Biochemist: How does a small helical protein grip a surface where aromatic and aliphatic side chains lie among charges of both signs? That is the problem posed by this site on a Clostridiaceae bacterium's [ribosomal protein bS18]-alanine N-acetyltransferase.

The target sequence is: MQIVPMQKKHLKNVMAIEKESFGIDSWSLQFFQSELKSKLSHYICVIDKDNKIAGYAGCRMLFEDAEIVNICVAPPYRKLGIGKMMMRYFIDMWIDRKIQRAYLEVRVGNNVAINLYKKFGFETISTRKGYYKDGEDAYVMLLDINKL

The starting 63-residue minibinder is: MKKEIKELLKKFLRKQKYAFQKNGDDKKYEKIQKLLEKAIDAVENGKEEELEELLKEVEKILD

Here is the predicted structure of the unmutated complex.
């Protein structure tokens, strides 16, 4: 498994995984195209030895703050530590860039993701009611990098 | 740069994602992104008058 920058050539397969994983809450192709052009954003793919996408993730960084925009493990590659690998990559990058705080939103019912984030030191700090299009609430989680 | 301006820009960045997840408007998201990038450039170049106008425009779009 290898982490590479997300590029236009990956977007067809990224979009297939995105739609399978998130359905109506999927980010659009236009969204990913815009993010690849943004100076604030940093997007990665995890590829296997056959150049298949095992996962992808993106964050935004501004001043001393970061925000995870998307983090997704392709269904065939789940339970192989891909999500942990991507999160470790971001935390190492955030430390290197002097980021002090990282934020994310997660469905209140997504215990697998919440448990992963807690293992890295994220803590729930608030709840956003009706955050998702189907009406599910989101937890807002914060990582204080200075406490690592 | 003024601490207040930095905190406002960080707040707008987070609100941008929230507005997209709630409304799903990709064009609105992209417009805010461009305005935020211009506002950051204005801060870095000391263009405070331009900055105020850009921030008002972002806030108007974000509700």
């Amino acid at each position: 498994m290898q982490i590479v920058p997300m590029q236009k050539k990956h977007l067809k397969n990224v979009m297939a995984i995105e739609k399978e994983s998130f359905g109506i809450d999927s980010w659009s192709l236009q969204f990913f195209q815009s993010e690849l052009k943004s100076k604030l954003s940093h997007y990665i793919c995890v590829i296997d030895k056959d150049n298949k996408i095992a996962g992808y993730a993106g964050c935004r960084m501004l001043f001393e703050d970061a925000e995870i925009v998307n983090i997704c493990v392709a269904p065939p590659y789940r339970k192989l530590g891909i999500g942990k690998m991507m999160m470790r990559y971001f935390i190492d990058m955030w430390i290197d860039r002097k980021i002090q705080r990282a934020y994310l939103e997660v469905r209140v019912g997504n215990n697998v993701a919440i448990n992963l984030y807690k293992k890295f030191g994220f803590e729930t700090i608030s709840t956003r009611k009706g955050y998702y299009k189907d009406g599910e609430d989101a937890y807002v989680m914060l990582l204080d990098i200075n406490k690592l | 740069m003024k601490k207040e301006i930095k905190e406002l820009l960080k707040k707008f960045l987070r609100k941008q994602k929230y507005a997209f997840q709630k409304n799903g408007d990709d064009k609105k998201y992209e417009k805010i992104q461009k305005l935020l990038e211009k506002a950051i450039d204005a801060v870095e170049n000391g263009k405070e008058e331009e900055l105020e106008e850009l921030l008002k425009e972002v806030e108007k779009i974000l509700d």

Structural biologist: It needs to cover the greasy patches while finding partners for the polar groups it buries. Here the binder's first two helices face the target. All structures and binding changes come from a computational model, not from measurement.

Biochemist: Is Q33L, in the binder's second helix, likely to strengthen binding?

Structural biologist: No, it is probably neutral. Gln33 hydrogen-bonds to target Ser38 and Arg60, whereas leucine only grazes them. Those bonds seem dispensable, or are offset by small shifts elsewhere. The starting design remains the current lead.

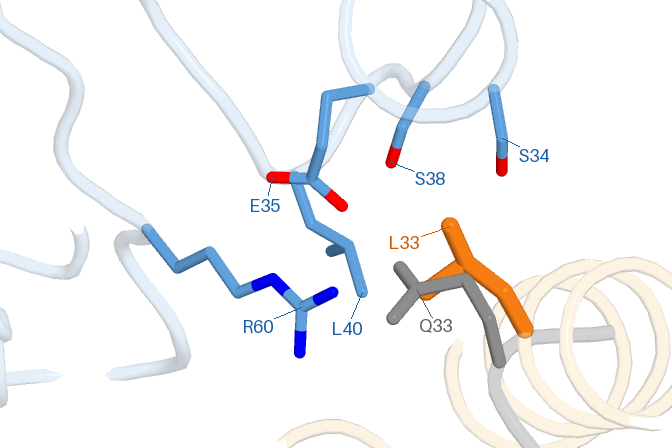
Q33L near target Ser34, Glu35, Ser38, Leu40 and Arg60, with the old side chain gray, the new one orange and target residues blue. Throughout, dashed lines are the polar contacts of just the one model drawn; the description keeps to bonds found in a majority of the models.

Biochemist: Does L13W, in the first helix, give the target a stronger partner?

Structural biologist: Yes, a stronger one is predicted. Leu13 packs against target Arg60 and Leu62 and makes a backbone hydrogen bond with Arg60. Tryptophan keeps all that and reaches target Met61, Asp65, Ala66 and Glu67. Its broad ring probably covers surface that leucine leaves open. This becomes the current lead.

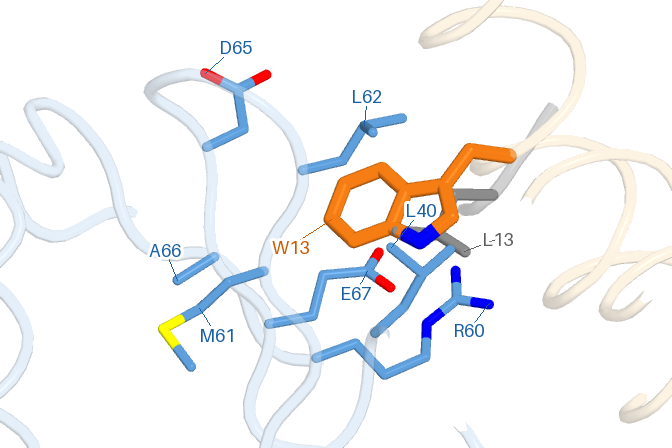
L13W with target Arg60, Met61, Leu62, Asp65, Ala66 and Glu67.

Biochemist: True or false: Q21H, further along that helix, would boost affinity.

Structural biologist: False; predicted affinity goes down. Glutamine and histidine both rest against target Tyr131, so the contacts don't explain the loss. Gln21 stays.

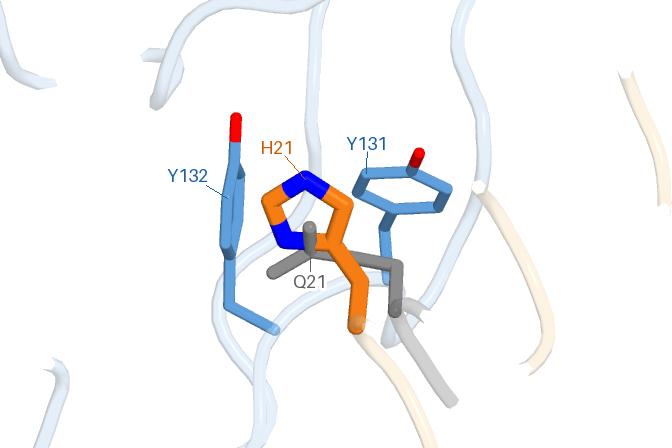
Q21H beside target Tyr131 and Tyr132.

Biochemist: Compare the first-helix substitution K6F with the current lead: which binds more tightly?

Structural biologist: The current lead, by a wide predicted margin. Lys6 lies against target Phe63 and forms a salt bridge with Glu64. Phenylalanine keeps the packing but cannot pair with the acid, and binder Met1 loses touch with Phe63. The missing charge may be part of the cost.

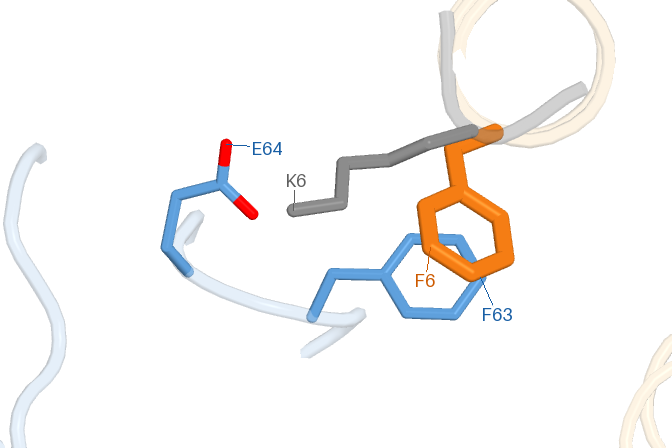
K6F beside target Phe63 and Glu64.

Biochemist: Is E37D, in the second helix, likely to strengthen binding?

Structural biologist: No, it probably weakens it. Glu37 hydrogen-bonds to target Ser38 and the Lys39 backbone, and packs against Lys39 and Leu40. Aspartate retains only the Ser38 bond. With the same charge but one methylene fewer, it seems too short for this loop.

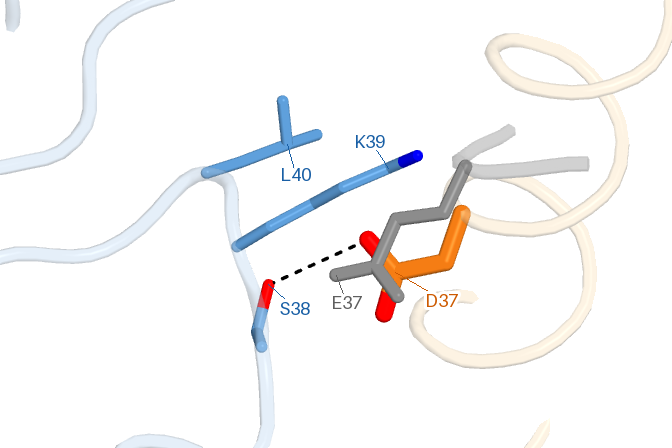
E37D beside target Ser38, Lys39 and Leu40.

Biochemist: Would F20V, in the first helix, make a stronger partner than the current lead?

Structural biologist: No, a weaker one in the model. Phe20 packs against target Phe31; valine touches Trp27 instead. A small branched side chain probably covers this aromatic patch less well, and valine is also a poorer helix former.

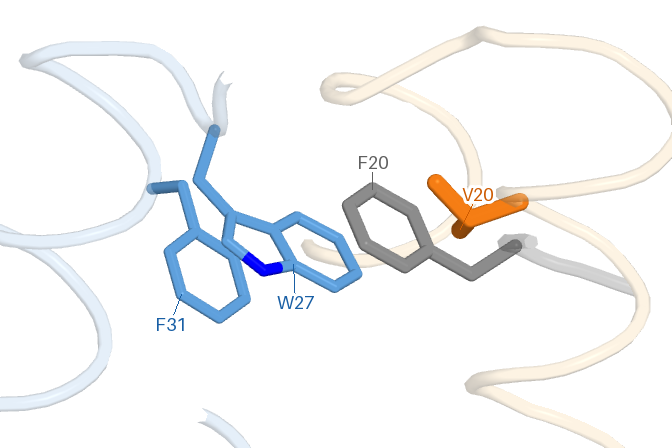
F20V with target Trp27 and Phe31.

Biochemist: True or false: Q16F, one helical turn earlier, would raise affinity.

Structural biologist: False; computed affinity falls sharply. Gln16 hydrogen-bonds to target Arg60, which phenylalanine hardly reaches. Binder Trp13 also loses its backbone bond to Arg60 and its packing against target Met61 and Asp65. The ring appears both to remove a polar partner and to unsettle its neighbor.

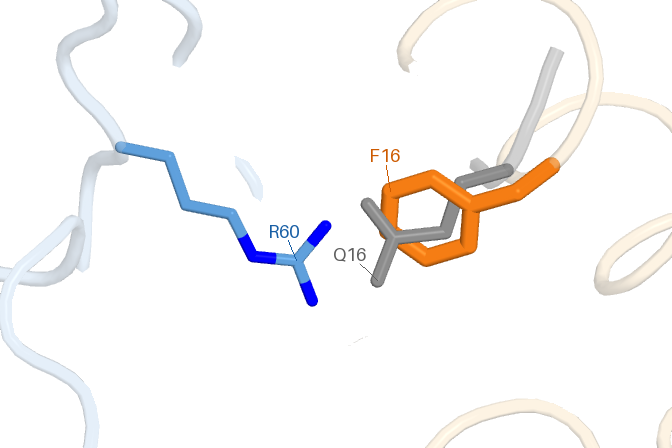
Q16F beside target Arg60.

Biochemist: Which binds more tightly, the F20Y variant or the current lead?

Structural biologist: The F20Y variant, according to the prediction. Tyrosine keeps phenylalanine's contact with target Phe31, adds packing against Trp27 and hydrogen-bonds to Ser28. Taken with valine's result, this suggests the patch suits an aromatic ring and has room for a polar tip. The current lead now carries L13W and F20Y.

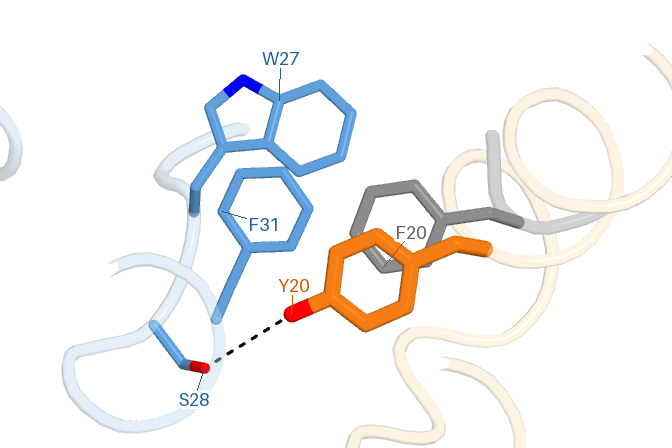
F20Y with target Trp27, Ser28 and Phe31.

Biochemist: Is L55I, in the third helix, likely to improve binding?

Structural biologist: No, it probably weakens it. Neither side chain makes lasting contact with the target, and the small gains elsewhere don't account for a loss. Isoleucine's branching might disturb the binder's own helical packing.

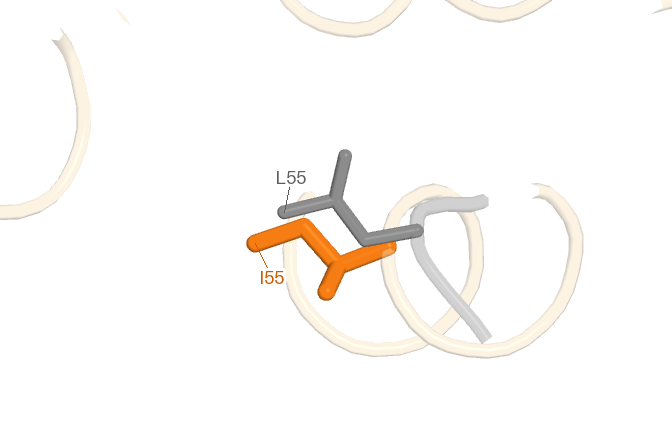
L55I, with no target residue close enough to be drawn.

Biochemist: Does K6R give the target a stronger partner?

Structural biologist: No, the prediction is an equivalent one. In the current lead, Lys6 packs against target Phe63 without a steady salt bridge. Arginine keeps the packing and pairs with target Glu64, yet gains no clear advantage. Either long, positive side chain seems to serve, and lysine stays.

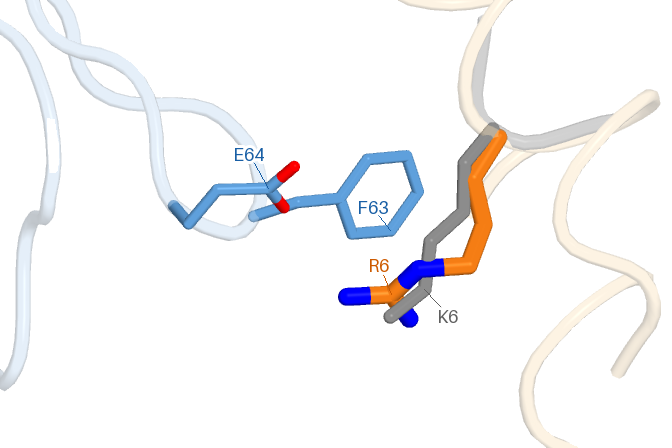
K6R beside target Phe63 and Glu64.

Biochemist: True or false: K6E would boost affinity.

Structural biologist: False; modelled affinity drops. Glutamate still touches target Phe63 but brings a negative charge close to Glu64, and binder Trp13 loses contact with target Glu67. All the side chains tried at position 6 reach Phe63, so positive charge is plausibly what sets lysine and arginine apart.

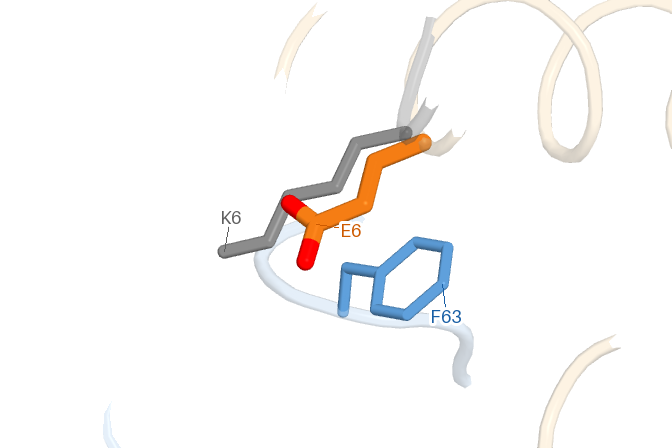
K6E beside target Phe63.

Biochemist: Compare M1L, at the binder's N-terminus, with the current lead: which holds the target more tightly?

Structural biologist: The current lead is expected to. Met1 has no persistent target contact in this model, while leucine packs against target Phe63. The added contact leaves the loss unexplained.

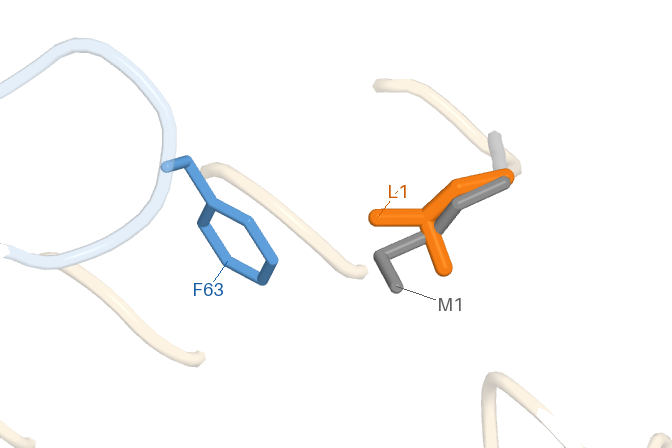
M1L beside target Phe63.

Biochemist: Is E30L, in the second helix, likely to strengthen binding?

Structural biologist: No, it probably weakens it. Glu30 packs against target Ser34, and leucine adds Phe31. However, binder Tyr20 loses both Phe31 and its bond to target Ser28, while binder Lys22 loses a bond to the target's Gly130 backbone. Leucine may be displacing a more useful occupant of the aromatic patch.

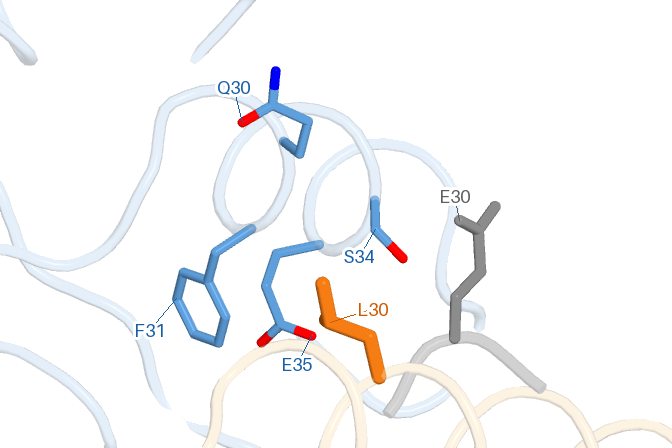
E30L among target Gln30, Phe31, Ser34 and Glu35.

Biochemist: Would E37Q make a stronger partner than the current lead?

Structural biologist: Yes, the model favors it. Glutamine gives up glutamate's hydrogen bonds to target Ser38 and the Lys39 backbone, along with the Leu40 contact, and simply packs against Lys39. The contacts don't explain the gain. Unlike aspartate, it preserves the length, and a neutral amide may cost less to shield from water. E37Q joins L13W and F20Y in the current lead.

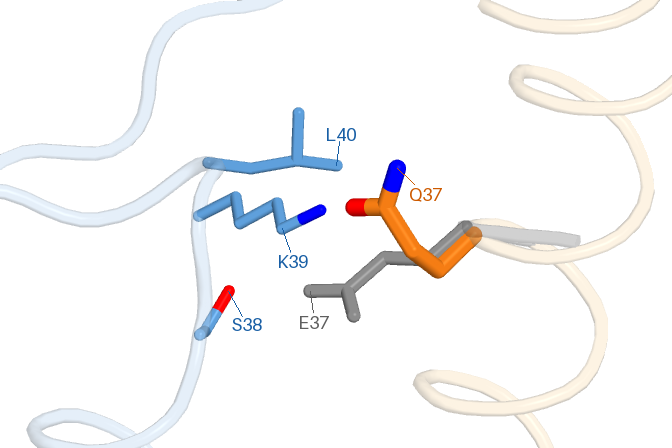
E37Q beside target Ser38, Lys39 and Leu40.

Biochemist: True or false: M1W would increase affinity.

Structural biologist: False; predicted affinity goes down a long way. Met1 now packs against target Phe63, whereas tryptophan finds no stable contact. Binder Lys17 gains a salt bridge with target Glu67, but binder Trp13 loses that residue. Since leucine also fares poorly, methionine's slender, flexible chain may fit this end best.

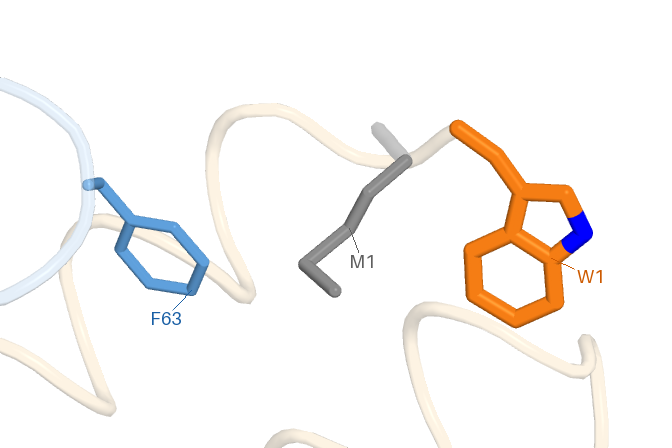
M1W near target Phe63.

Biochemist: Compare Q21H on this background with the current lead: which binds more tightly?

Structural biologist: The current lead, and the computed gap is large. Gln21 packs against target Tyr131. Histidine adds a bond to that residue's backbone and packing against Tyr132, and binder Lys17 gains contacts too, while binder Gln33 loses its bond to target Ser38. These changes don't readily explain the drop, but histidine is disfavored on both backgrounds.

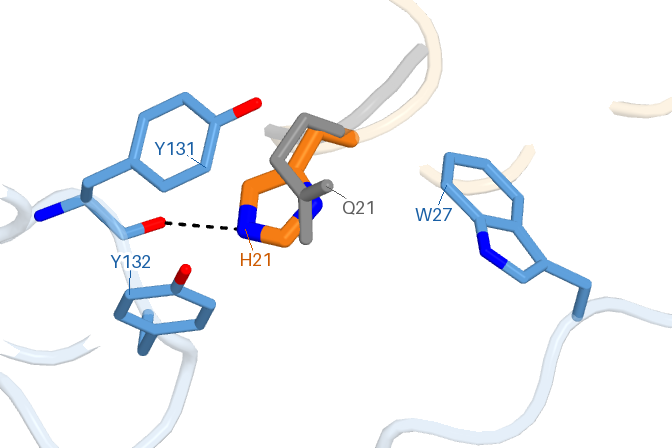
Q21H with target Trp27, Tyr131 and Tyr132.

Biochemist: Which design is best overall?

Structural biologist: The one combining L13W, F20Y and E37Q. It is predicted to bind far better than the start, with a confidently modelled interface.

Its sequence is: MKKEIKELLKKFWRKQKYAYQKNGDDKKYEKIQKLLQKAIDAVENGKEEELEELLKEVEKILD

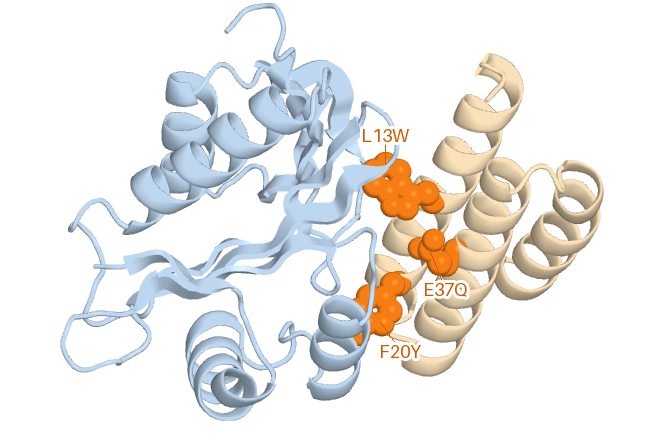
The whole final complex, with the target pale blue, the binder pale orange and the side chains that differ from the start as orange spheres.

Biochemist: So what does this target want from a binder?

Structural biologist: The predictions favor two aromatic anchors on the first helix: tryptophan at 13, spread over the target from Arg60 to Glu67, and tyrosine at 20, against target Trp27 and Phe31. Tyr20's bond to target Ser28 is absent from the final model, so its packing looks the steadier feature.

Around those anchors, they favor glutamine at binder position 16 for target Arg60, at 21 beside Tyr131 and at 37 against Lys39. Position 6 suits lysine or arginine near target Phe63 and Glu64, while position 33 tolerates leucine. Binder Lys10, Arg14 and Lys17 form salt bridges with the target's acidic residues, though no substitution tests their importance.

The predictions argue against shrinking binder positions 20 or 37, putting an acid at 6, introducing phenylalanine at 6 or 16, histidine at 21 or leucine at 30. They also favor leaving the binder's Met1 and Leu55 alone. Extra bulk helps in the models only at particular positions, and a new contact is no guarantee of tighter predicted binding.